Biochemist: The target is a nuclear transport factor 2 family protein, with this sequence: MKTVEAARRWRDTWLRAWPAQDVDALRSLYGEHAVFRSHPFREPRLGPDGAAGYASWAFASEEAPAECRFAEPIVDGDRATCEYWAVVRSGGSEQTIAGVSVIHVDDEGLVAFQRDYWAVEVGRRDPSDDWGR

The starting antibody Fv, with its heavy chain (HC) and light chain (LC) each numbered sequentially, is: VH: EVQLVESGGGLVQPGGSLRLSCATSGYDFVIDVMHWMRQAPGKGLEWVAGINSYRNSTSYADSVKGRFTISVDKSKNTLYLQMNSLRAEDTAVYYCARMPPDPFMIPTDDSLVWGQGTLVTVSS VL: DIQMTQSPSSLSASVGDRVTITCRASQDIFEDLNWYQQKPGKAPKLLIYYADTLNSGVPSRFSGSGSGTDYTLTISSLQPEDFATYYCQQDLSPTKTFGAGTKVEIK

Predicted complex (target, then binder):
């Protein structure tokens, strides 16, 4: 599978699965030895079950379907990046997450490595006009 | 500022029932993800039950499973704990609270609120 | 349920002392650990969440550290208002279990 096809599958799966809280769909994206770093300074989650465990944990506090946008992936070799913009409700309030995932795709089209960076703000905020270009 | 106020505590005999309520004093405060904790006199904190009413999920400590039921009435913006088959070891101050959000979220004053507690005494 | 073993159960200290409290989880909790302070007759107050993040308004003399199963709360220079009972709590699983607590008393 070409890296761009795998990255688009990753993006399309997250776009659907996050609001639906479909942990099994997310599990299927990750290779047996994947390293999932949801935070650059925190302990990573390992393998498909590690990624699924992270998603299940993150979804547990959400009080409404997340409202998500994902940009077209930017691809270089077996690596891809994808910006995302999400409004989530947690703790009785809405918060906006503006983030990017860096993924490394293996020969089978599964994620071998993911590292996320994000900013968060209380309240609903729309992305700027240049977001995702 | 949001405050959580527990009520419904009191003296009850073993085997009896009691229903605790947790109401907010805040305008537009919405109760979807909430917890009950308790503390027996002179003892430590114990988590009792949790609910996410959006996901329709509940969880209970082993010590209360089958006897206690957590629920939310969104129309009254009120959290409940129905306590049945009460035992002497259920004697405690009961608190309603929110837990900190996950690390991707910013905690707000509304997201980190504990009530002041209501006393339940189970004694013959 | 994830069991939380907190130590010591109590300690005596003087104003200005450095105080260290430890908490061990029965399994990896991926840094999803809270620290609370409780004074007699009061509701608990959140000090630290996600192992090392200070809650808003908490003095910088409080710090948290750890990963995996082993976590530490440190008070760098104990103040009169810090004499209280401290609890850890794991927040990884749906069952939000607490440690047994550590009472910090005046020496």
């Amino acid at each position: 599978m070409k890296t761009v096809e795998a990255a688009r599958r990753w993006r399309d799966t997250w776009l659907r699965a996050w609001p639906a809280q479909d942990v099994d769909a997310l599990r299927s994206l990750y290779g047996e030895h994947a390293v999932f770093r949801s935070h650059p300074f925190r302990e990573p989650r390992l393998g498909p079950d590690g990624a699924a465990g992270y998603a299940s944990w993150a979804f547990a506090s959400e009080e409404a379907p997340a409202e998500c946008r994902f940009a077209e992936p930017i691809v270089d070799g077996d690596r891809a990046t994808c910006e995302y913009w999400a409004v989530v409700r947690s703790g009785g309030s809405e918060q906006t997450i503006a983030g990017v995932s860096v993924i490394h795709v293996d020969d089978e089209g599964l994620v071998a490595f993911q590292r996320d960076y994000w900013a968060v703000e209380v309240g609903r905020r729309d992305p700027s006009d240049d977001w995702g270009r | 500022e949001v405050q959580l106020v527990e009520s419904g505590g009191g003296l009850v005999q073993p085997g009896g029932s009691l229903r605790l309520s947790c109401a907010t004093s805040g305008y537009d405060f919405v109760i979807d993800v909430m917890h009950w904790m308790r503390q027996a006199p002179g003892k430590g904190l114990e988590w009792v039950a949790g609910i996410n009413s959006y996901r329709n999920s509940t969880s209970y400590a082993d010590s209360v499973k089958g006897r206690f039921t957590i629920s939310v009435d969104k129309s009254k913006n009120t959290l409940y704990l129905q306590m049945n088959s009460l035992r002497a070891e259920d004697t405690a101050v009961y608190y309603c609270a929110r837990m900190p959000p996950d690390p991707f979220m910013i905690p707000t004053d509304d997201s980190l609120v504990w009530g002041q507690g209501t006393l339940v005494t189970v004694s013959s | 349920d994830i069991q939380m073993t907190q130590s010591p159960s109590s300690l005596s200290a003087s104003v200005g002392d450095r105080v260290t409290i430890t908490c061990r989880a029965s399994q990896d909790i991926f840094e999803d650990l809270n620290w609370y302070q409780q004074k007699p007759g009061k509701a608990p107050k959140l000090l630290i969440y996600y192992a090392d993040t200070l809650n808003s308004g908490v003095p910088s003399r409080f710090s948290g550290s750890g990963s995996g199963t082993d976590y530490t709360l440190t008070i760098s220079s104990l103040q009169p208002e810090d004499f209280a009972t401290y609890y850890c709590q794991q927040d990884l699983s749906p069952t939000k279990t607490f440690g047994a607590g550590t009472k910090v008393e005046i020496k």

All the structures and binding effects here are computational predictions, not measurements.

What happens to binding in the first trial, HC I106→R with LC Y50→E?

Structural biologist: It likely drops sharply. HC I106, in CDR-H3, lies against the target's V120–V122 strand and makes a backbone hydrogen bond to Q95. LC Y50, in CDR-L2, rests on target R42. Charges may suit these packing roles poorly, but the variant cannot be placed reliably on the target.

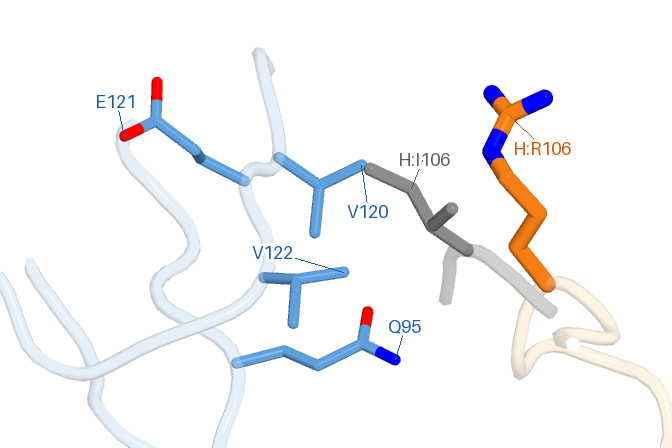
HC I106→R (old side chain gray, new orange), overlaid on the earlier pose beside target Q95 and V120–V122 (blue). Dashes in these pictures mark polar contacts in a single prediction; some don't hold up in repeat predictions, and the text doesn't count them.

Biochemist: What's the binding verdict on HC V30→N with HC Y54→I?

Structural biologist: Unfavorable: much weaker predicted binding. In CDR-H2, Y54 covers the target's E63–P65 loop, whereas isoleucine leaves E63 and reaches A20 and Q21. N30, in CDR-H1, picks up target E63 and A64, but HC D32 and V33 stop packing on E63. Losing the broad ring may unsettle the hold on this loop.

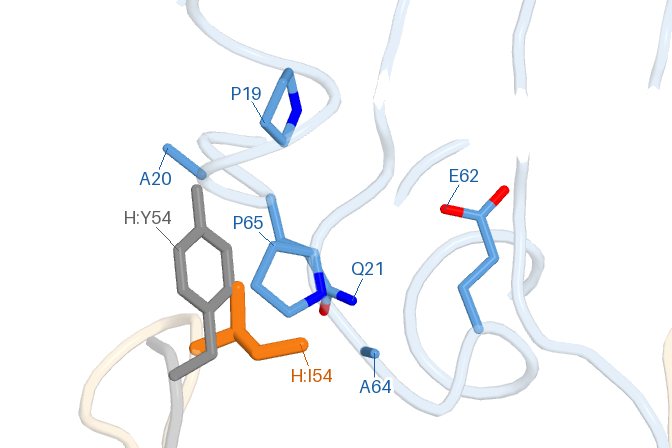
HC Y54→I near target A20, Q21, A64 and P65, with the old binder overlaid on the new pose.

Biochemist: Does HC M105→N with HC I106→V compromise recognition of the target?

Structural biologist: Yes, severely in the prediction, which finds no dependable binding mode. M105 normally nestles among target V88, S90, Q95 and I97. Asparagine is shorter and polar, and valine trims its neighbor, so CDR-H3 plausibly loses hydrophobic contact with the target's strands.

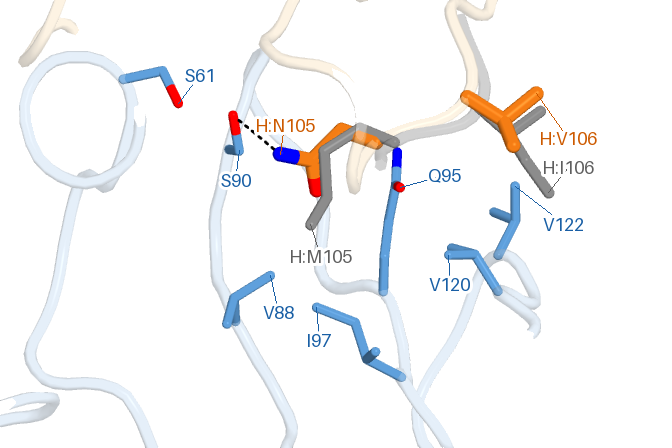
HC M105→N and I106→V with target V88, S90, Q95, I97, V120 and V122.

Biochemist: What would you expect from HC R98→Y, HC D102→Y and LC F30→A?

Structural biologist: Expect much weaker binding, likely. In the incumbent, HC R98 hydrogen-bonds to the target's G91 backbone, HC D102 lies against target W57, and LC F30 covers target E43 and R45. Two new rings might crowd CDR-H3 while alanine strips away packing, but the variant's placement is too uncertain to tell.

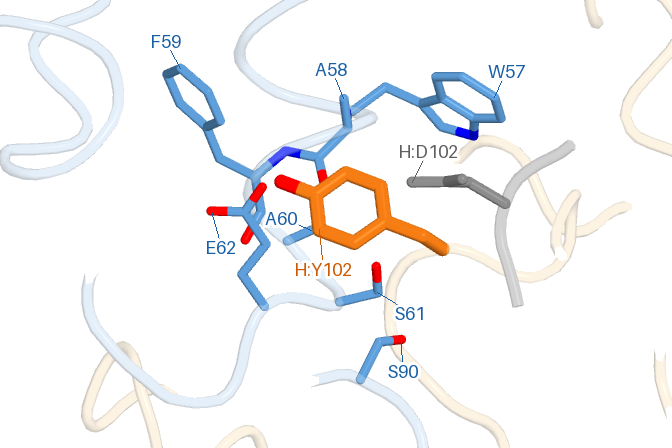
HC D102→Y overlaid on the earlier pose, beside target W57–E62 and S90.

Biochemist: Explain what HC P101→H with HC D102→G does to binding.

Structural biologist: It enhances predicted binding, and this variant becomes the incumbent. Proline only grazed target S90, whereas H101 packs against the target's helix at W57 and makes a backbone hydrogen bond to S61. G102 largely withdraws from W57. HC P103 gains target Y54 and A58, and HC F104 gains W18, though residues further along give up contacts. Trading a rigid proline and adding a flexible glycine may let CDR-H3 settle against the helix.

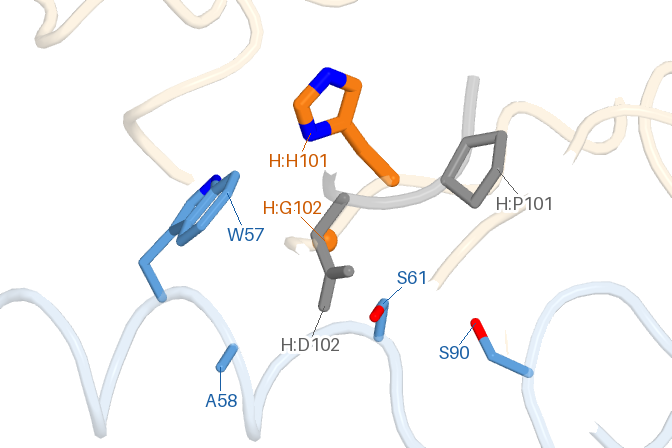
HC P101→H and D102→G with target W57, A58, S61 and S90.

Biochemist: What happens to binding with LC E31→Y and LC L92→P?

Structural biologist: It likely falls a long way. Tyrosine, in CDR-L1, still touches target R42 and E43, but loses the glutamate's salt bridge to R42 and hydrogen bond to the E43 backbone. Proline, in CDR-L3, scarcely reaches target W57, where leucine packed, and HC H101 loses its packing there too. Either loss could matter.

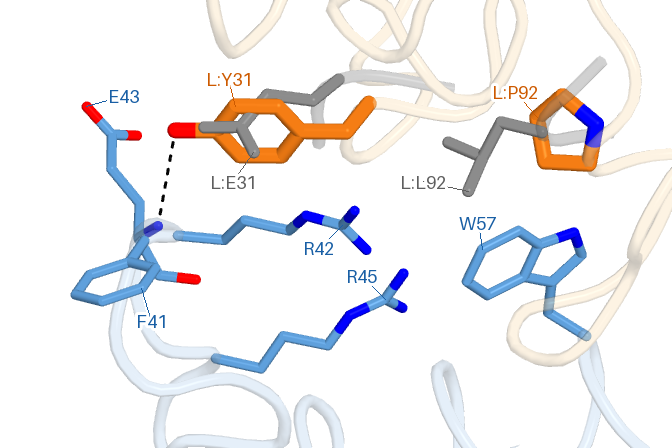
LC E31→Y and L92→P with target R42, E43, R45 and W57.

Biochemist: What's the verdict on HC F29→N with HC N52→Y?

Structural biologist: Indifferent: no real change in predicted binding, so the incumbent stays. Position 29 lets go of target R89, G92 and S93. Position 52 exchanges hydrogen bonds to the target's A60 and E62 backbone for packing on A60. Those contacts seem dispensable, unless the new packing offsets their loss.

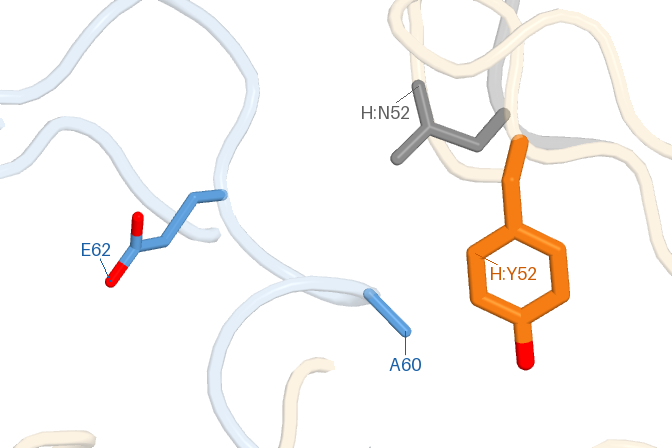
HC N52→Y beside target A60 and E62.

Biochemist: Does HC F104→L with HC I106→F compromise recognition?

Structural biologist: Yes, it is predicted to suffer badly, and no trustworthy complex emerges. F104 sits among target W18, I97 and W118, a natural setting for an aromatic ring, while I106 lies along V120–V122. Both replacements are hydrophobic, which suggests that shape matters at one or both positions.

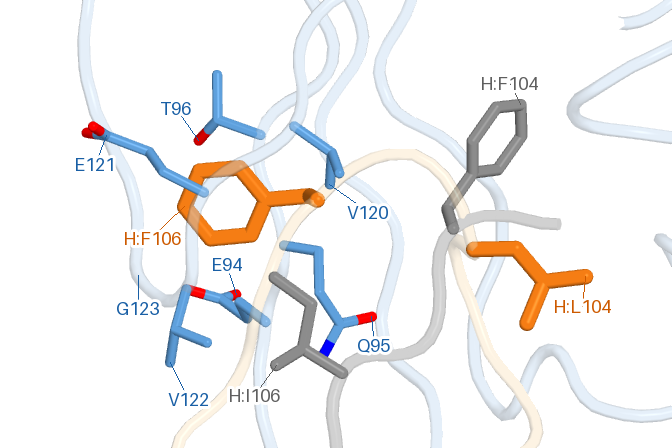
HC F104→L and I106→F overlaid on the earlier pose, near target E94–T96 and V120–G123.

Biochemist: What would you expect from HC D32→L, HC D110→E and LC T53→D?

Structural biologist: Expect stronger binding, probably; all three are carried forward. HC L32 gives up the aspartate's salt bridge to target R89, but keeps packing on E63 and adds a backbone hydrogen bond to it. LC D53 forms a salt bridge with target R42, which threonine hardly reached. HC position 110 stays peripheral. Removing an acid beside E63 and adding one beside R42 both make electrostatic sense, though their contributions cannot be separated.

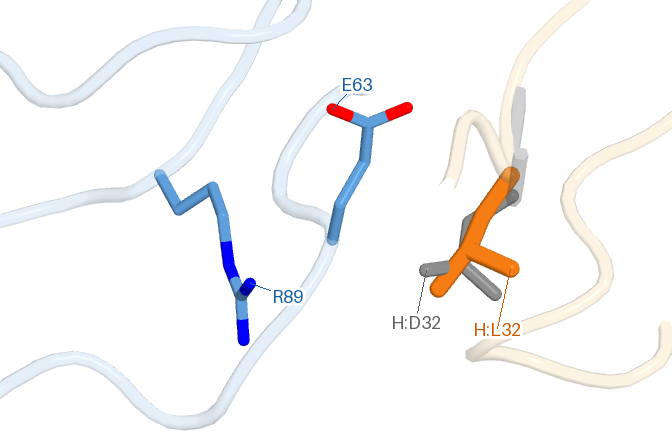
HC D32→L beside target E63 and R89.

Biochemist: Explain what LC F30→W with LC D91→K does to binding.

Structural biologist: It greatly impairs predicted binding. The larger ring keeps target R45 but moves from E43 to G53. Lysine, in CDR-L3, loses the backbone hydrogen bond that D91 made to target W57, and HC R55 slips off target F59 and A60. A positive charge may also be unwelcome in a light chain facing target arginines.

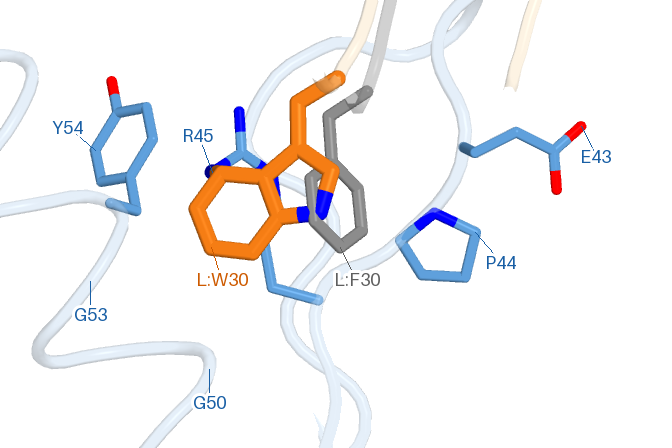
LC F30→W with target E43, P44, R45 and G53.

Biochemist: What happens to binding with HC F29→L and LC D32→E?

Structural biologist: It likely stays put, and the incumbent remains. Leucine covers much the same target patch as phenylalanine, keeping R89 and S93 and swapping E94 for G92. The longer acid at LC 32 loses its hydrogen bond to target W57 but still packs there. Both are conservative substitutions, and together they appear tolerated.

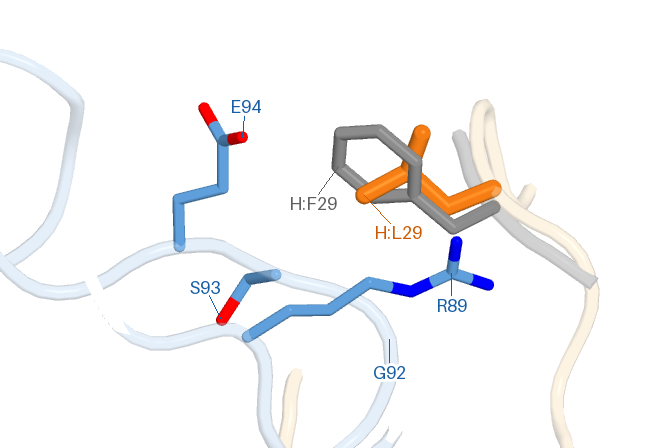
HC F29→L with target R89, G92, S93 and E94.

Biochemist: What's the verdict on HC Y27→R with LC D53→E?

Structural biologist: Indifferent: predicted binding is about the same, so neither is kept. Glutamate preserves the salt bridge to target R42, suggesting that either acid can serve. Arginine loses the tyrosine's contact with target G92, and HC F29 also lifts away. This edge of CDR-H1 seems to contribute little.

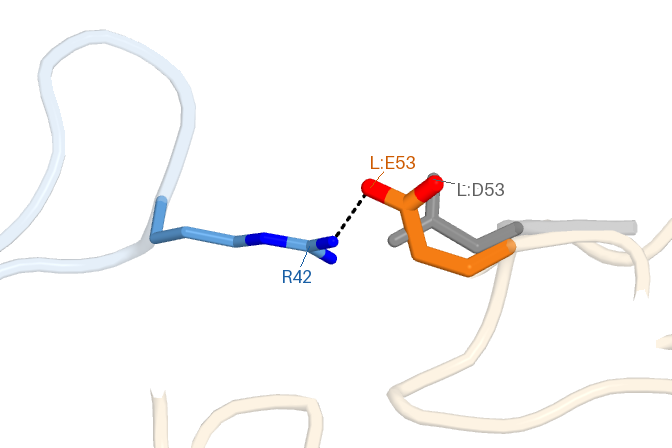
LC D53→E beside target R42.

Biochemist: Does the combination of HC Y54→R, G102→V and P103→L compromise recognition?

Structural biologist: Yes, the predicted loss is large. Arginine actually keeps the contacts with target E63–P65 and adds hydrogen bonds to the P19 and A64 backbone. Valine, like glycine, only brushes target W57, and leucine at 103 loses A58. These contacts don't explain so large a drop. Replacing both glycine and proline may distort CDR-H3.

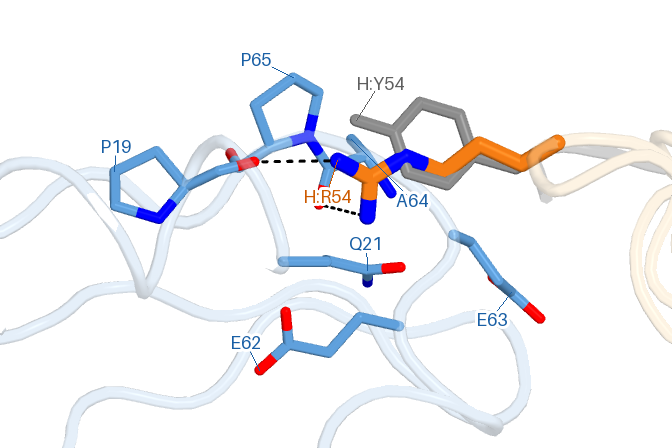
HC Y54→R with target P19, Q21 and E62–P65.

Biochemist: What would you expect from HC F29→Y with HC S53→A?

Structural biologist: Expect roughly unchanged binding, leaving the incumbent in place. Tyrosine stays on target R89 and touches G92 in place of S93 and E94. Neither residue at HC 53 makes lasting contact with the target. Again, position 29 looks permissive.

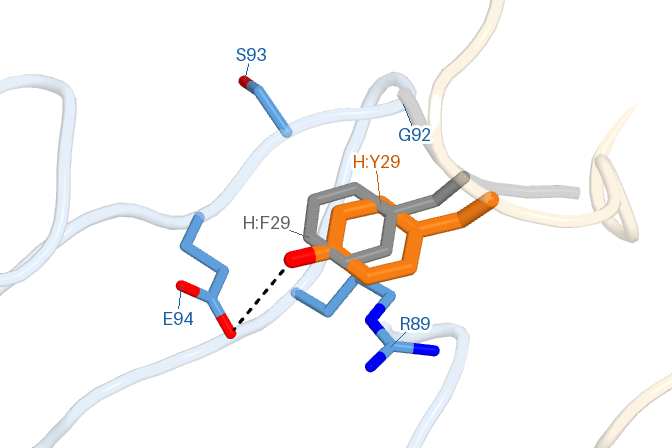
HC F29→Y with target R89, G92, S93 and E94.

Biochemist: Explain what HC F29→D, Y54→T and F104→N do to binding.

Structural biologist: They heavily impair predicted binding, despite a new salt bridge from D29 to target R89. Threonine holds target E63 but no longer covers A64 and P65. N104 keeps target I97 and W118 but loses W18, and puts a polar amide in hydrophobic surroundings. Given the earlier tolerance at 29, the rings lost at 54 and 104 are the likelier causes.

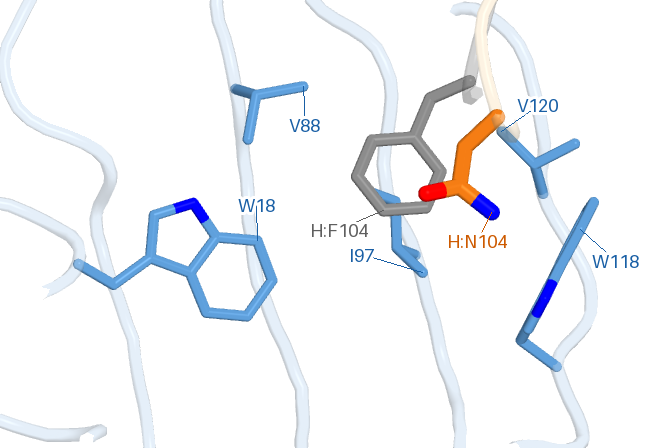
HC F104→N with target W18, V88, I97, W118 and V120.

Biochemist: What happens to binding with LC L92→E and LC K96→Y?

Structural biologist: It likely goes up, making this the incumbent. Leucine had only slight contact with target R45 and W57 by this stage, whereas glutamate forms a salt bridge to R45. HC H101 also gains hydrogen bonds to target W57 and S61. LC position 96 has no persistent target contact before or after, so any effect there is probably indirect. The salt bridge is a plausible contributor, though it is not tested alone.

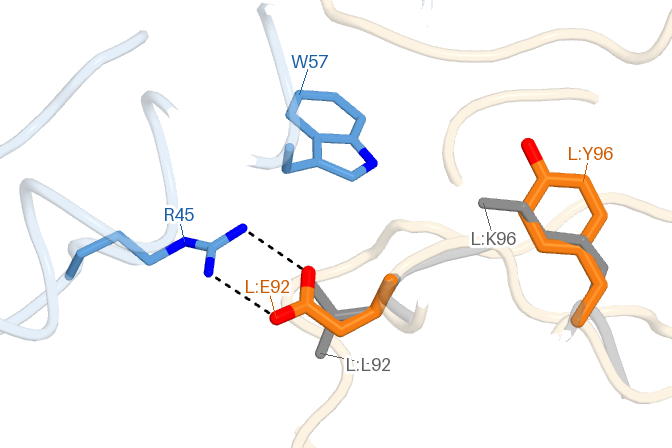
LC L92→E and K96→Y with target R45 and W57.

Biochemist: Which design comes out best overall?

Structural biologist: That one, with a confidently modelled interface and far stronger predicted binding than the start. It carries HC D32→L, P101→H, D102→G and D110→E, plus LC T53→D, L92→E and K96→Y.

Its sequence is: VH: EVQLVESGGGLVQPGGSLRLSCATSGYDFVILVMHWMRQAPGKGLEWVAGINSYRNSTSYADSVKGRFTISVDKSKNTLYLQMNSLRAEDTAVYYCARMPHGPFMIPTDESLVWGQGTLVTVSS VL: DIQMTQSPSSLSASVGDRVTITCRASQDIFEDLNWYQQKPGKAPKLLIYYADDLNSGVPSRFSGSGSGTDYTLTISSLQPEDFATYYCQQDESPTYTFGAGTKVEIK

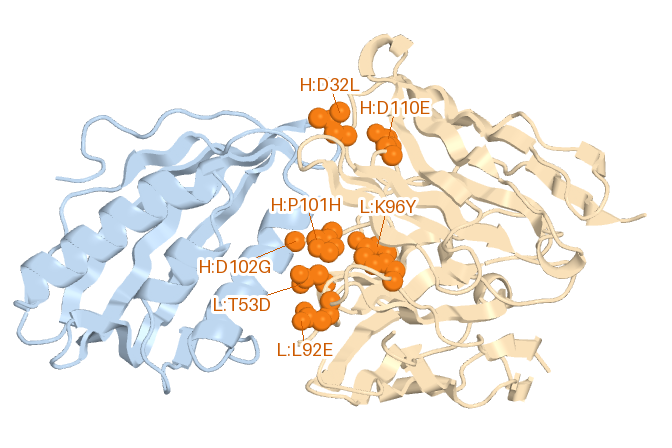
The whole final complex, with the target pale blue, the binder pale orange and side chains that differ from the start as orange spheres.

Biochemist: So what does this target want from a binder?

Structural biologist: The predictions favor a well-fitted hydrophobic CDR-H3 tip: aromatic F104 among target W18, V88, I97 and W118, followed by M105, and I106 along V120–V122. Just before it, H101, G102 and P103 suit the helix around target W57.

They also favor an acidic light chain, with E31, D52 and an acid at 53 facing target R42, and D32 and E92 facing R45. LC F30 supplies packing and LC D91 hydrogen-bonds to target W57. At the target's E63–P65 loop, the best design keeps an aromatic ring at HC 54 and an uncharged leucine at HC 32. HC 27 and 29 appear to allow more freedom.

Avoid polar or differently shaped residues at HC 104–106, bulk at HC 102, replacing HC Y54 or LC F30, and removing the acids at LC 31 and 91. Each of these came with other substitutions, so the cautions are inferences from combinations that fare poorly in the predictions.